How can a small helical protein grip a surface that mixes greasy side chains, charged groups and exposed backbone? Nonpolar groups need a close fit, while polar groups need partners to replace the water they lose. Such a site lies on the target here, a DUF192 domain-containing protein from Candidatus Gottesmanbacteria.

Target sequence: MARTGKDILSESARGRKLGAASAATHSPHLPFGRRPPVVRAIIRDQTFTIETAVTREERELGLGNRKTMPMDHGMVFLFGVRGKYDFWMRGMQFPLDFLWIGENKILDITTNVPPPVGNEPPVQLTAKVPVDKILELNAGTVSRLRIQIGDEITFVTN

Starting binder: MTEEERKKLRDKEIEEIQAALVHIQVFLEGKANNPSLSKEEREIYRRAYEELKEFIKKNFPGF

Modelled complex:
Amino acid sequence: MARTGKDILSESARGRKLGAASAATHSPHLPFGRRPPVVRAIIRDQTFTIETAVTREERELGLGNRKTMPMDHGMVFLFGVRGKYDFWMRGMQFPLDFLWIGENKILDITTNVPPPVGNEPPVQLTAKVPVDKILELNAGTVSRLRIQIGDEITFVTN
Amino acid sequence: MTEEERKKLRDKEIEEIQAALVHIQVFLEGKANNPSLSKEEREIYRRAYEELKEFIKKNFPGF
Repeated sequence: MARTGKDILSESARGRKLGAASAATHSPHLPFGRRPPVVRAIIRDQTFTIETAVTREERELGLGNRKTMPMDHGMVFLFGVRGKYDFWMRGMQFPLDFLWIGENKILDITTNVPPPVGNEPPVQLTAKVPVDKILELNAGTVSRLRIQIGDEITFVTN
Repeated sequence: MTEEERKKLRDKEIEEIQAALVHIQVFLEGKANNPSLSKEEREIYRRAYEELKEFIKKNFPGF
């Protein structure tokens, strides 16, 4: 039986638990190393410092194994093409807000997604509509800034 | 190297190329939005961003 794009997207969207600090990868063929130097995202006049996750390894690691993240930081998962990508909270140690983004618009929001506790299976997530970027922020950010579906998000690089 | 091993290597290389293009895409988007650049510079980046977006969509359907 042929696998659907759904199966492929699920694999590419998975986070995993890693000793990621020791697994730093180097790709000499990427034009900017593993990621652009600095990406900022501006939402509701607030600026966030953003890490990018583009490669399979980066996307699978995500924010996993981190105990905290600064409240003005986030991670954007970049796919380059609109799709329904599956995410999960595997390896996460703190709760997240998800912004599901098409180009420069917030198309969907998922708030207060908990990390796994004990033997609890990780939460799995999929946007309701196709997106090309997913931004993970600390839980509570959406409420604090009153971010709404339809809001613009602007990515800026130097 | 078997044919299956060669295919896996080729698929990995294609995936890495697509990741590099997506990195460039977000860089171009970010430059097109950078207020420290002139309007003319931002327009150049905006056009490049739009062309790269269409190229990726046509040739690299995603992960």

All structures and outcomes are computed, and none has been checked by experiment. Each variant is made from and compared with the running best, initially the starting binder.

## Variant 1

Problem: What does K31L do in the binder's first helix?

Solution: It gives a poorer predicted binder. Lysine hydrogen-bonds with target T157 and N158, whereas leucine here only grazes T157. Binder A19 and N34 also lose contact with target V54 and V156, respectively, suggesting a wider loosening in this design.

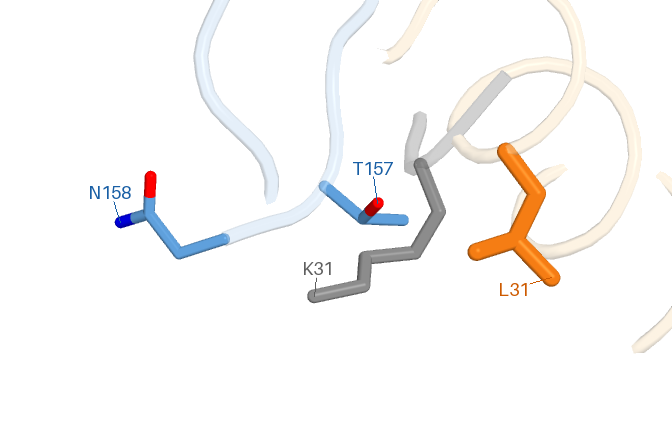
K31L beside target T157 and N158, with the old side chain gray, the new one orange and target residues blue. Here and below, any dashes link polar atoms that lie close in one sampled model; the discussion ignores those that don't recur across predictions.

## Variant 2

Problem: Does the first-helix charge reversal K8E matter?

Solution: The ranking is about the same. Neither side chain holds a steady contact with the target, which probably explains the tolerance.

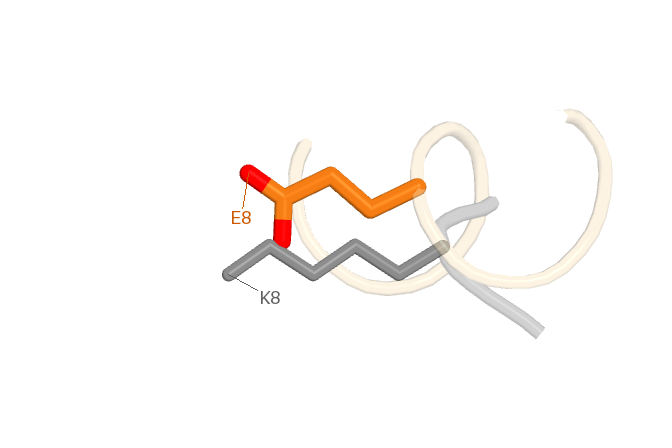
K8E, with no target residue close enough to draw.

## Variant 3

Problem: What happens when E15V+E29L makes two first-helix acids nonpolar?

Solution: The modelled interface deteriorates sharply. Binder E15 and E29 originally form salt bridges with target R56 and K133, which valine and leucine cannot do. The variant cannot be placed reliably, so its contacts are unknown, and neither mutation can be blamed alone.

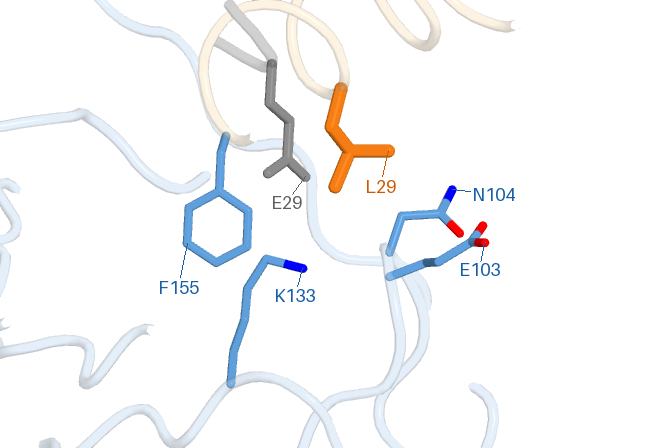
E29L with target E103, N104, K133 and F155.

## Variant 4

Problem: How does V22Y fare midway along the first helix?

Solution: It ranks far lower. Valine nestles against target V54, L78, F79 and G80. Tyrosine adds a hydrogen bond to the F79 backbone but loses V54, suggesting that this patch suits a compact nonpolar group better than a long ring.

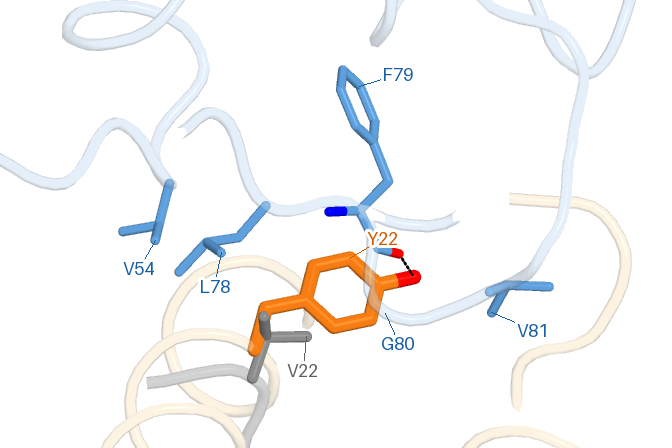
V22Y with target V54, L78, F79, G80 and V81.

## Variant 5

Problem: What follows from N33S at the end of the first helix?

Solution: It is predicted to weaken binding greatly. Asparagine rests on target T154 and hydrogen-bonds to the F155 backbone. Serine, probably too short for that bond, only brushes target N104 and T154. The binder shifts, and its F27 loses a backbone hydrogen bond to target T157.

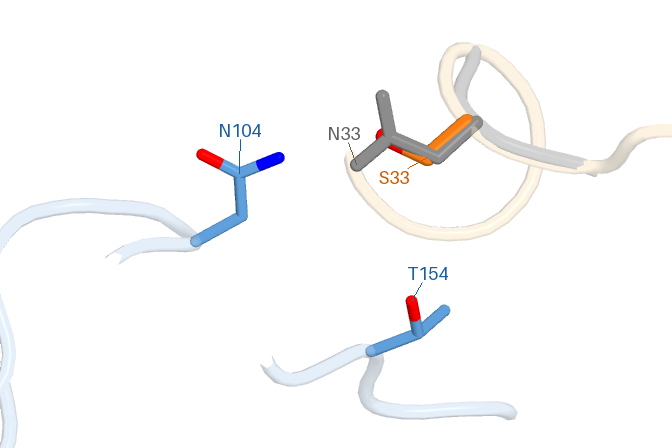
N33S with target N104 and T154, the old binder laid onto the new pose.

## Variant 6

Problem: What does P35R do in the loop between the binder's helices?

Solution: The predicted effect is negative. Proline lightly touches target V156, while arginine forms a salt bridge with target E152. The binder moves, however, and its E15 loses the bridge to target R56. The new pairing apparently fails to repay that rearrangement.

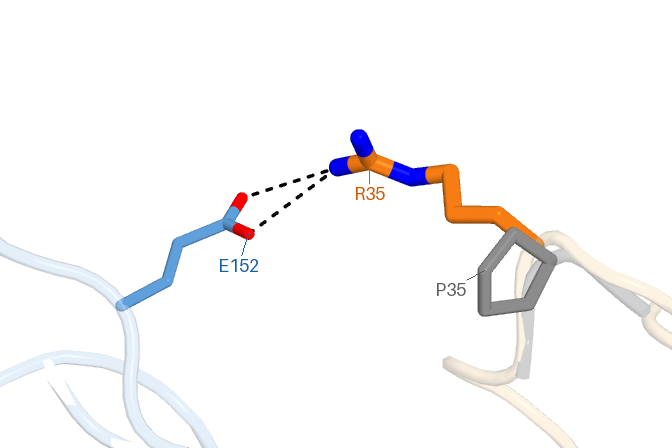
P35R with target E152, the old binder laid onto the new pose.

## Variant 7

Problem: Does the extra bulk of A20V affect the first helix's fit?

Solution: Predicted binding is essentially unchanged. Neither alanine nor valine engages the target consistently, so the added carbon atoms seem to have little to cover.

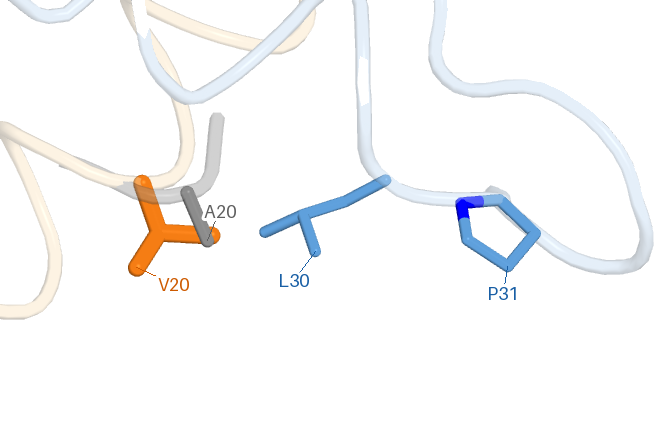
A20V with target L30 and P31.

## Variant 8

Problem: How does D11S+K12R fare early in the first helix?

Solution: It ranks about level. Binder position 11 stays free of steady contacts, while R12, unlike the lysine, approaches the similarly charged target R56. Binder H23 trades contact with target P36 for a hydrogen bond to T52. These changes may be minor or may offset one another.

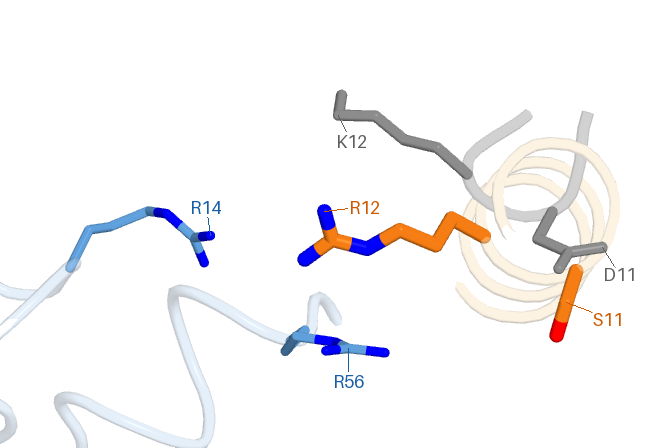
D11S+K12R with target R14 and R56.

## Variant 9

Problem: What does N33T do at the first helix's end?

Solution: The result is a much poorer predicted binder. Threonine settles against target N104 as the binder shifts, giving up asparagine's contacts with target T154 and F155. As with serine, a short hydroxyl side chain seems unable to replace the amide's bond to the target backbone.

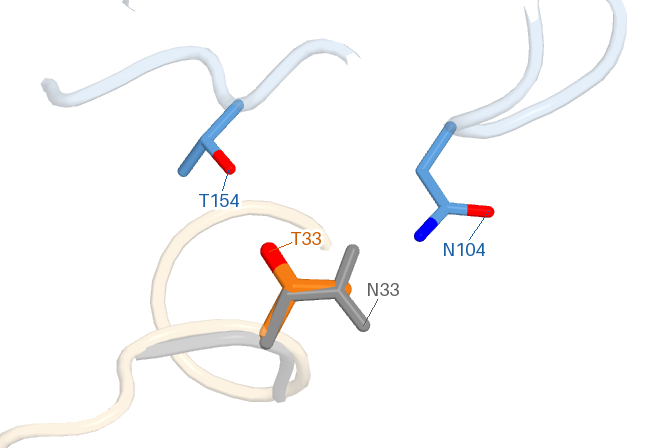
N33T with target N104 and T154, the old binder laid onto the new pose.

## Variant 10

Problem: What comes of V26F+G62P, in the binder's first helix and tail?

Solution: The modelled interface improves, and this becomes the running best. V26 contacts only target L78, whereas F26, in a shifted pose, reaches V39, T52, V76, L78, K133 and F155. Binder position 62 merely swaps a faint touch on target V81 for one on Y85. The ring's coverage of largely nonpolar strand surface is a plausible explanation, but neither mutation is tested alone.

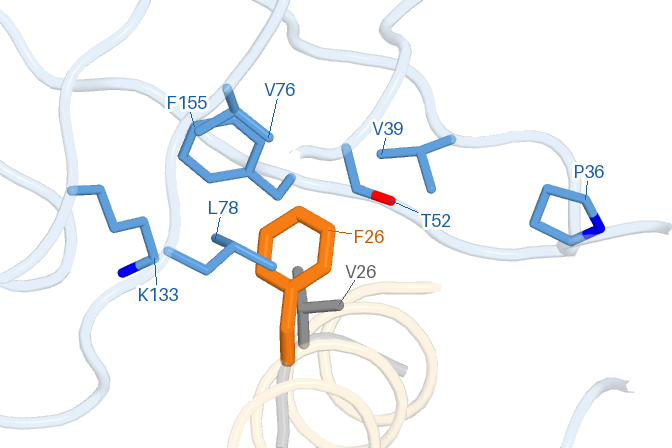
V26F with target P36, V39, T52, V76, L78, K133 and F155.

## Variant 11

Problem: How does E16I+F26L in the first helix compare?

Solution: It ranks lower. Leucine keeps target L78, K133 and F155 and adds T157, but loses V39, T52 and V76. Isoleucine drops a glancing contact with target H29, and the binder shifts, breaking its E15 bridge to target R56. Leucine may cover this patch less well than a ring, though E16I could contribute.

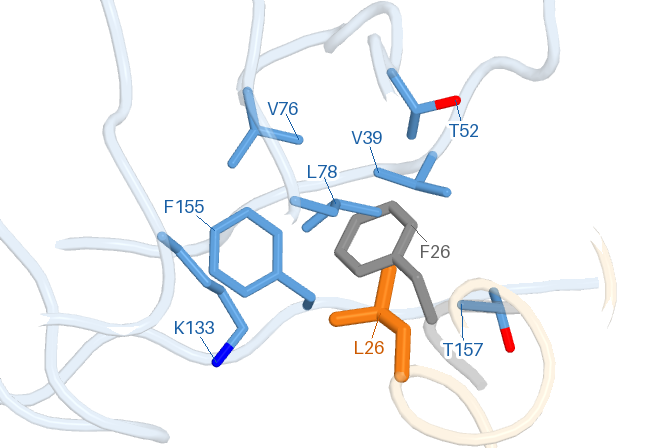
F26L with target V39, T52, V76, L78, K133, F155 and T157.

## Variant 12

Problem: What does K57Y do in the second helix?

Solution: The predicted effect is neutral. Lysine and tyrosine both just skim target V81, so this position is probably too peripheral for a ring to matter.

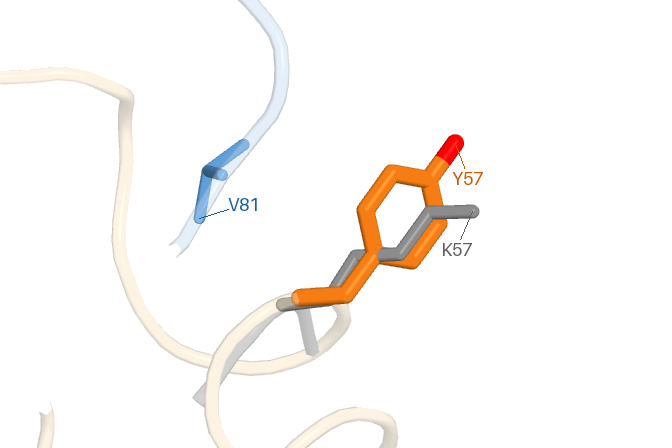
K57Y with target V81.

## Variant 13

Problem: How does first-helix K31L fare with V26F+G62P in place?

Solution: It is predicted to strengthen binding and joins the running best. In this background, lysine hydrogen-bonds only to the backbone of target N158. Leucine lies against N158 and bonds to target T157 through its own backbone, while binder F27 also gains N158. The contrast with variant 1 suggests that the shifted pose changes what suits this position.

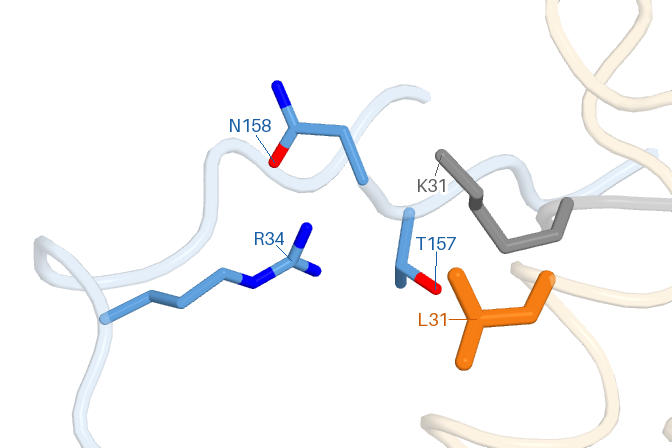
K31L with target R34, T157 and N158.

## Variant 14

Problem: What happens when E15D shortens a first-helix acid?

Solution: The predicted effect is strongly negative. Glutamate's salt bridge to target R56 dwindles to a faint contact. Farther along, binder F27 and L31 lose target N158, and L31 loses its bond to T157. The shorter reach may make it hard to engage both ends of the site at once.

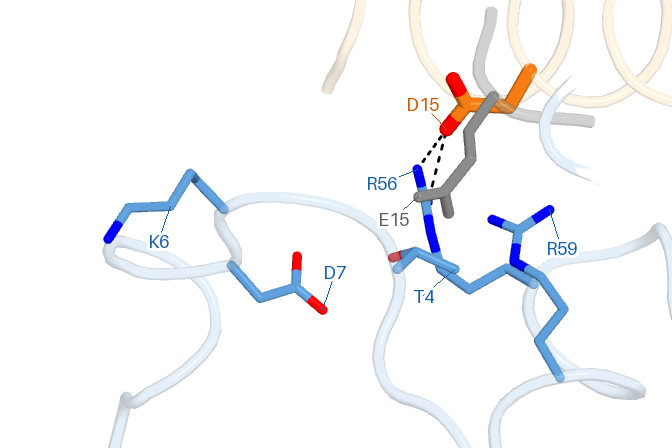
E15D with target T4, K6, D7, R56 and R59.

## Variant 15

Problem: What does the first-helix pair E15D+F27R do?

Solution: The modelled interface deteriorates. D15 touches target T55 and R56 and bonds to the R56 backbone, without the salt bridge. Binder F27 spans target L30, P37, T157 and N158, whereas arginine meets only F32. The pose shifts, and binder G30 and L31 lose their bonds to target T157. Arginine may be a poor substitute for the ring, but the pair costs less than E15D alone.

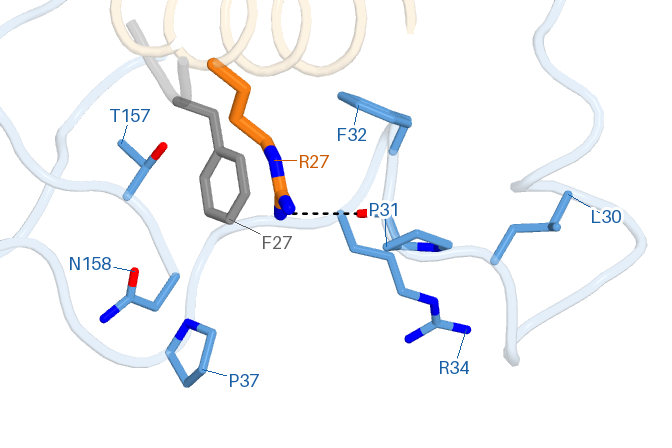
F27R with target L30, F32, P37, T157 and N158 among the residues drawn.

## Variant 16

Problem: How does D11S+K12R fare in the current running best?

Solution: The ranking hardly moves. Binder K12 gives up a marginal touch on target E57, and neither new residue makes a lasting contact, so this stretch of the first helix appears to contribute little.

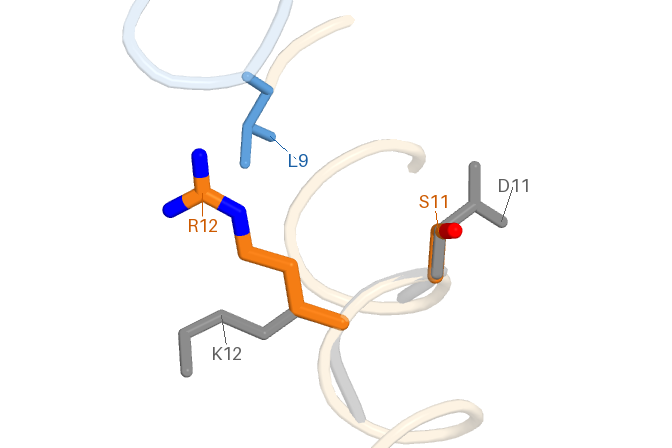
D11S+K12R with target L9, the old binder laid onto the new pose.

## Variant 17

Problem: What results from E15D+H23A in the first helix?

Solution: It is a poorer predicted binder. Aspartate keeps the salt bridge to target R56 this time, and alanine, like histidine, contacts target V54. Yet binder F27 and L31 again lose target N158, and L31 its hydrogen bond to T157. This fits strain across the site, though the contacts do not establish why the penalty is smaller than for E15D alone.

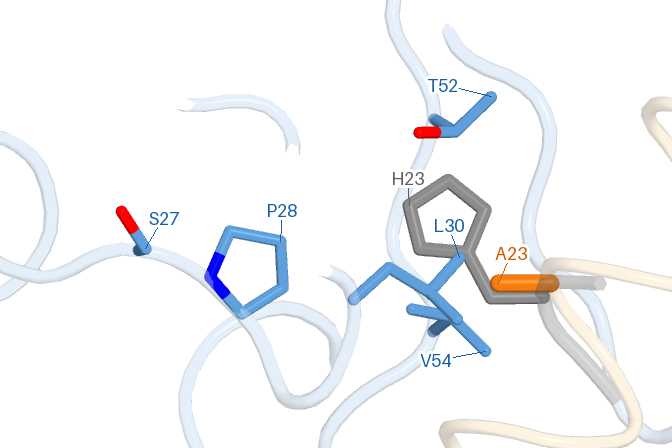
H23A with target S27, P28, L30, T52 and V54.

## What the target wants

The overall best is variant 13, carrying V26F+K31L+G62P. It ranks far higher than the start, and its interface is predicted with confidence.

Final binder: MTEEERKKLRDKEIEEIQAALVHIQFFLEGLANNPSLSKEEREIYRRAYEELKEFIKKNFPPF

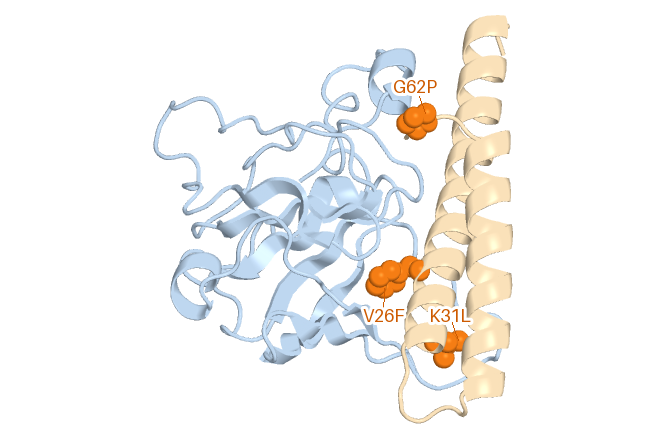
The final complex, with the target pale blue, the binder pale orange and side chains that differ from the start as orange spheres.

The predictions favor a binder whose first helix presents a nonpolar center: compact A19 and V22 around target V54, aromatic F26 across the strands bearing V39, L78 and F155, and F27 against target L30 and P37. They also favor complementary charges, especially the long glutamate E15 facing target R56. Binder E29 and K53 pair with target K133 and E103, though neither is tested alone.

Along target residues 154 to 158, the favored design uses backbone hydrogen bonds from F27, G30 and L31, together with the amides of N33 and N34. Leucine at 31 helps only in the V26F+G62P background. In the tail, P62 rests on target Y85, and F63 on target T4, R59 and F79.

The predictions argue against tyrosine at binder position 22, serine or threonine at 33, aspartate at 15, and new contacts that displace existing ones, as with P35R. Binder positions 8, 11, 12, 20 and 57 tolerate the mutations tried but offer no predicted gain.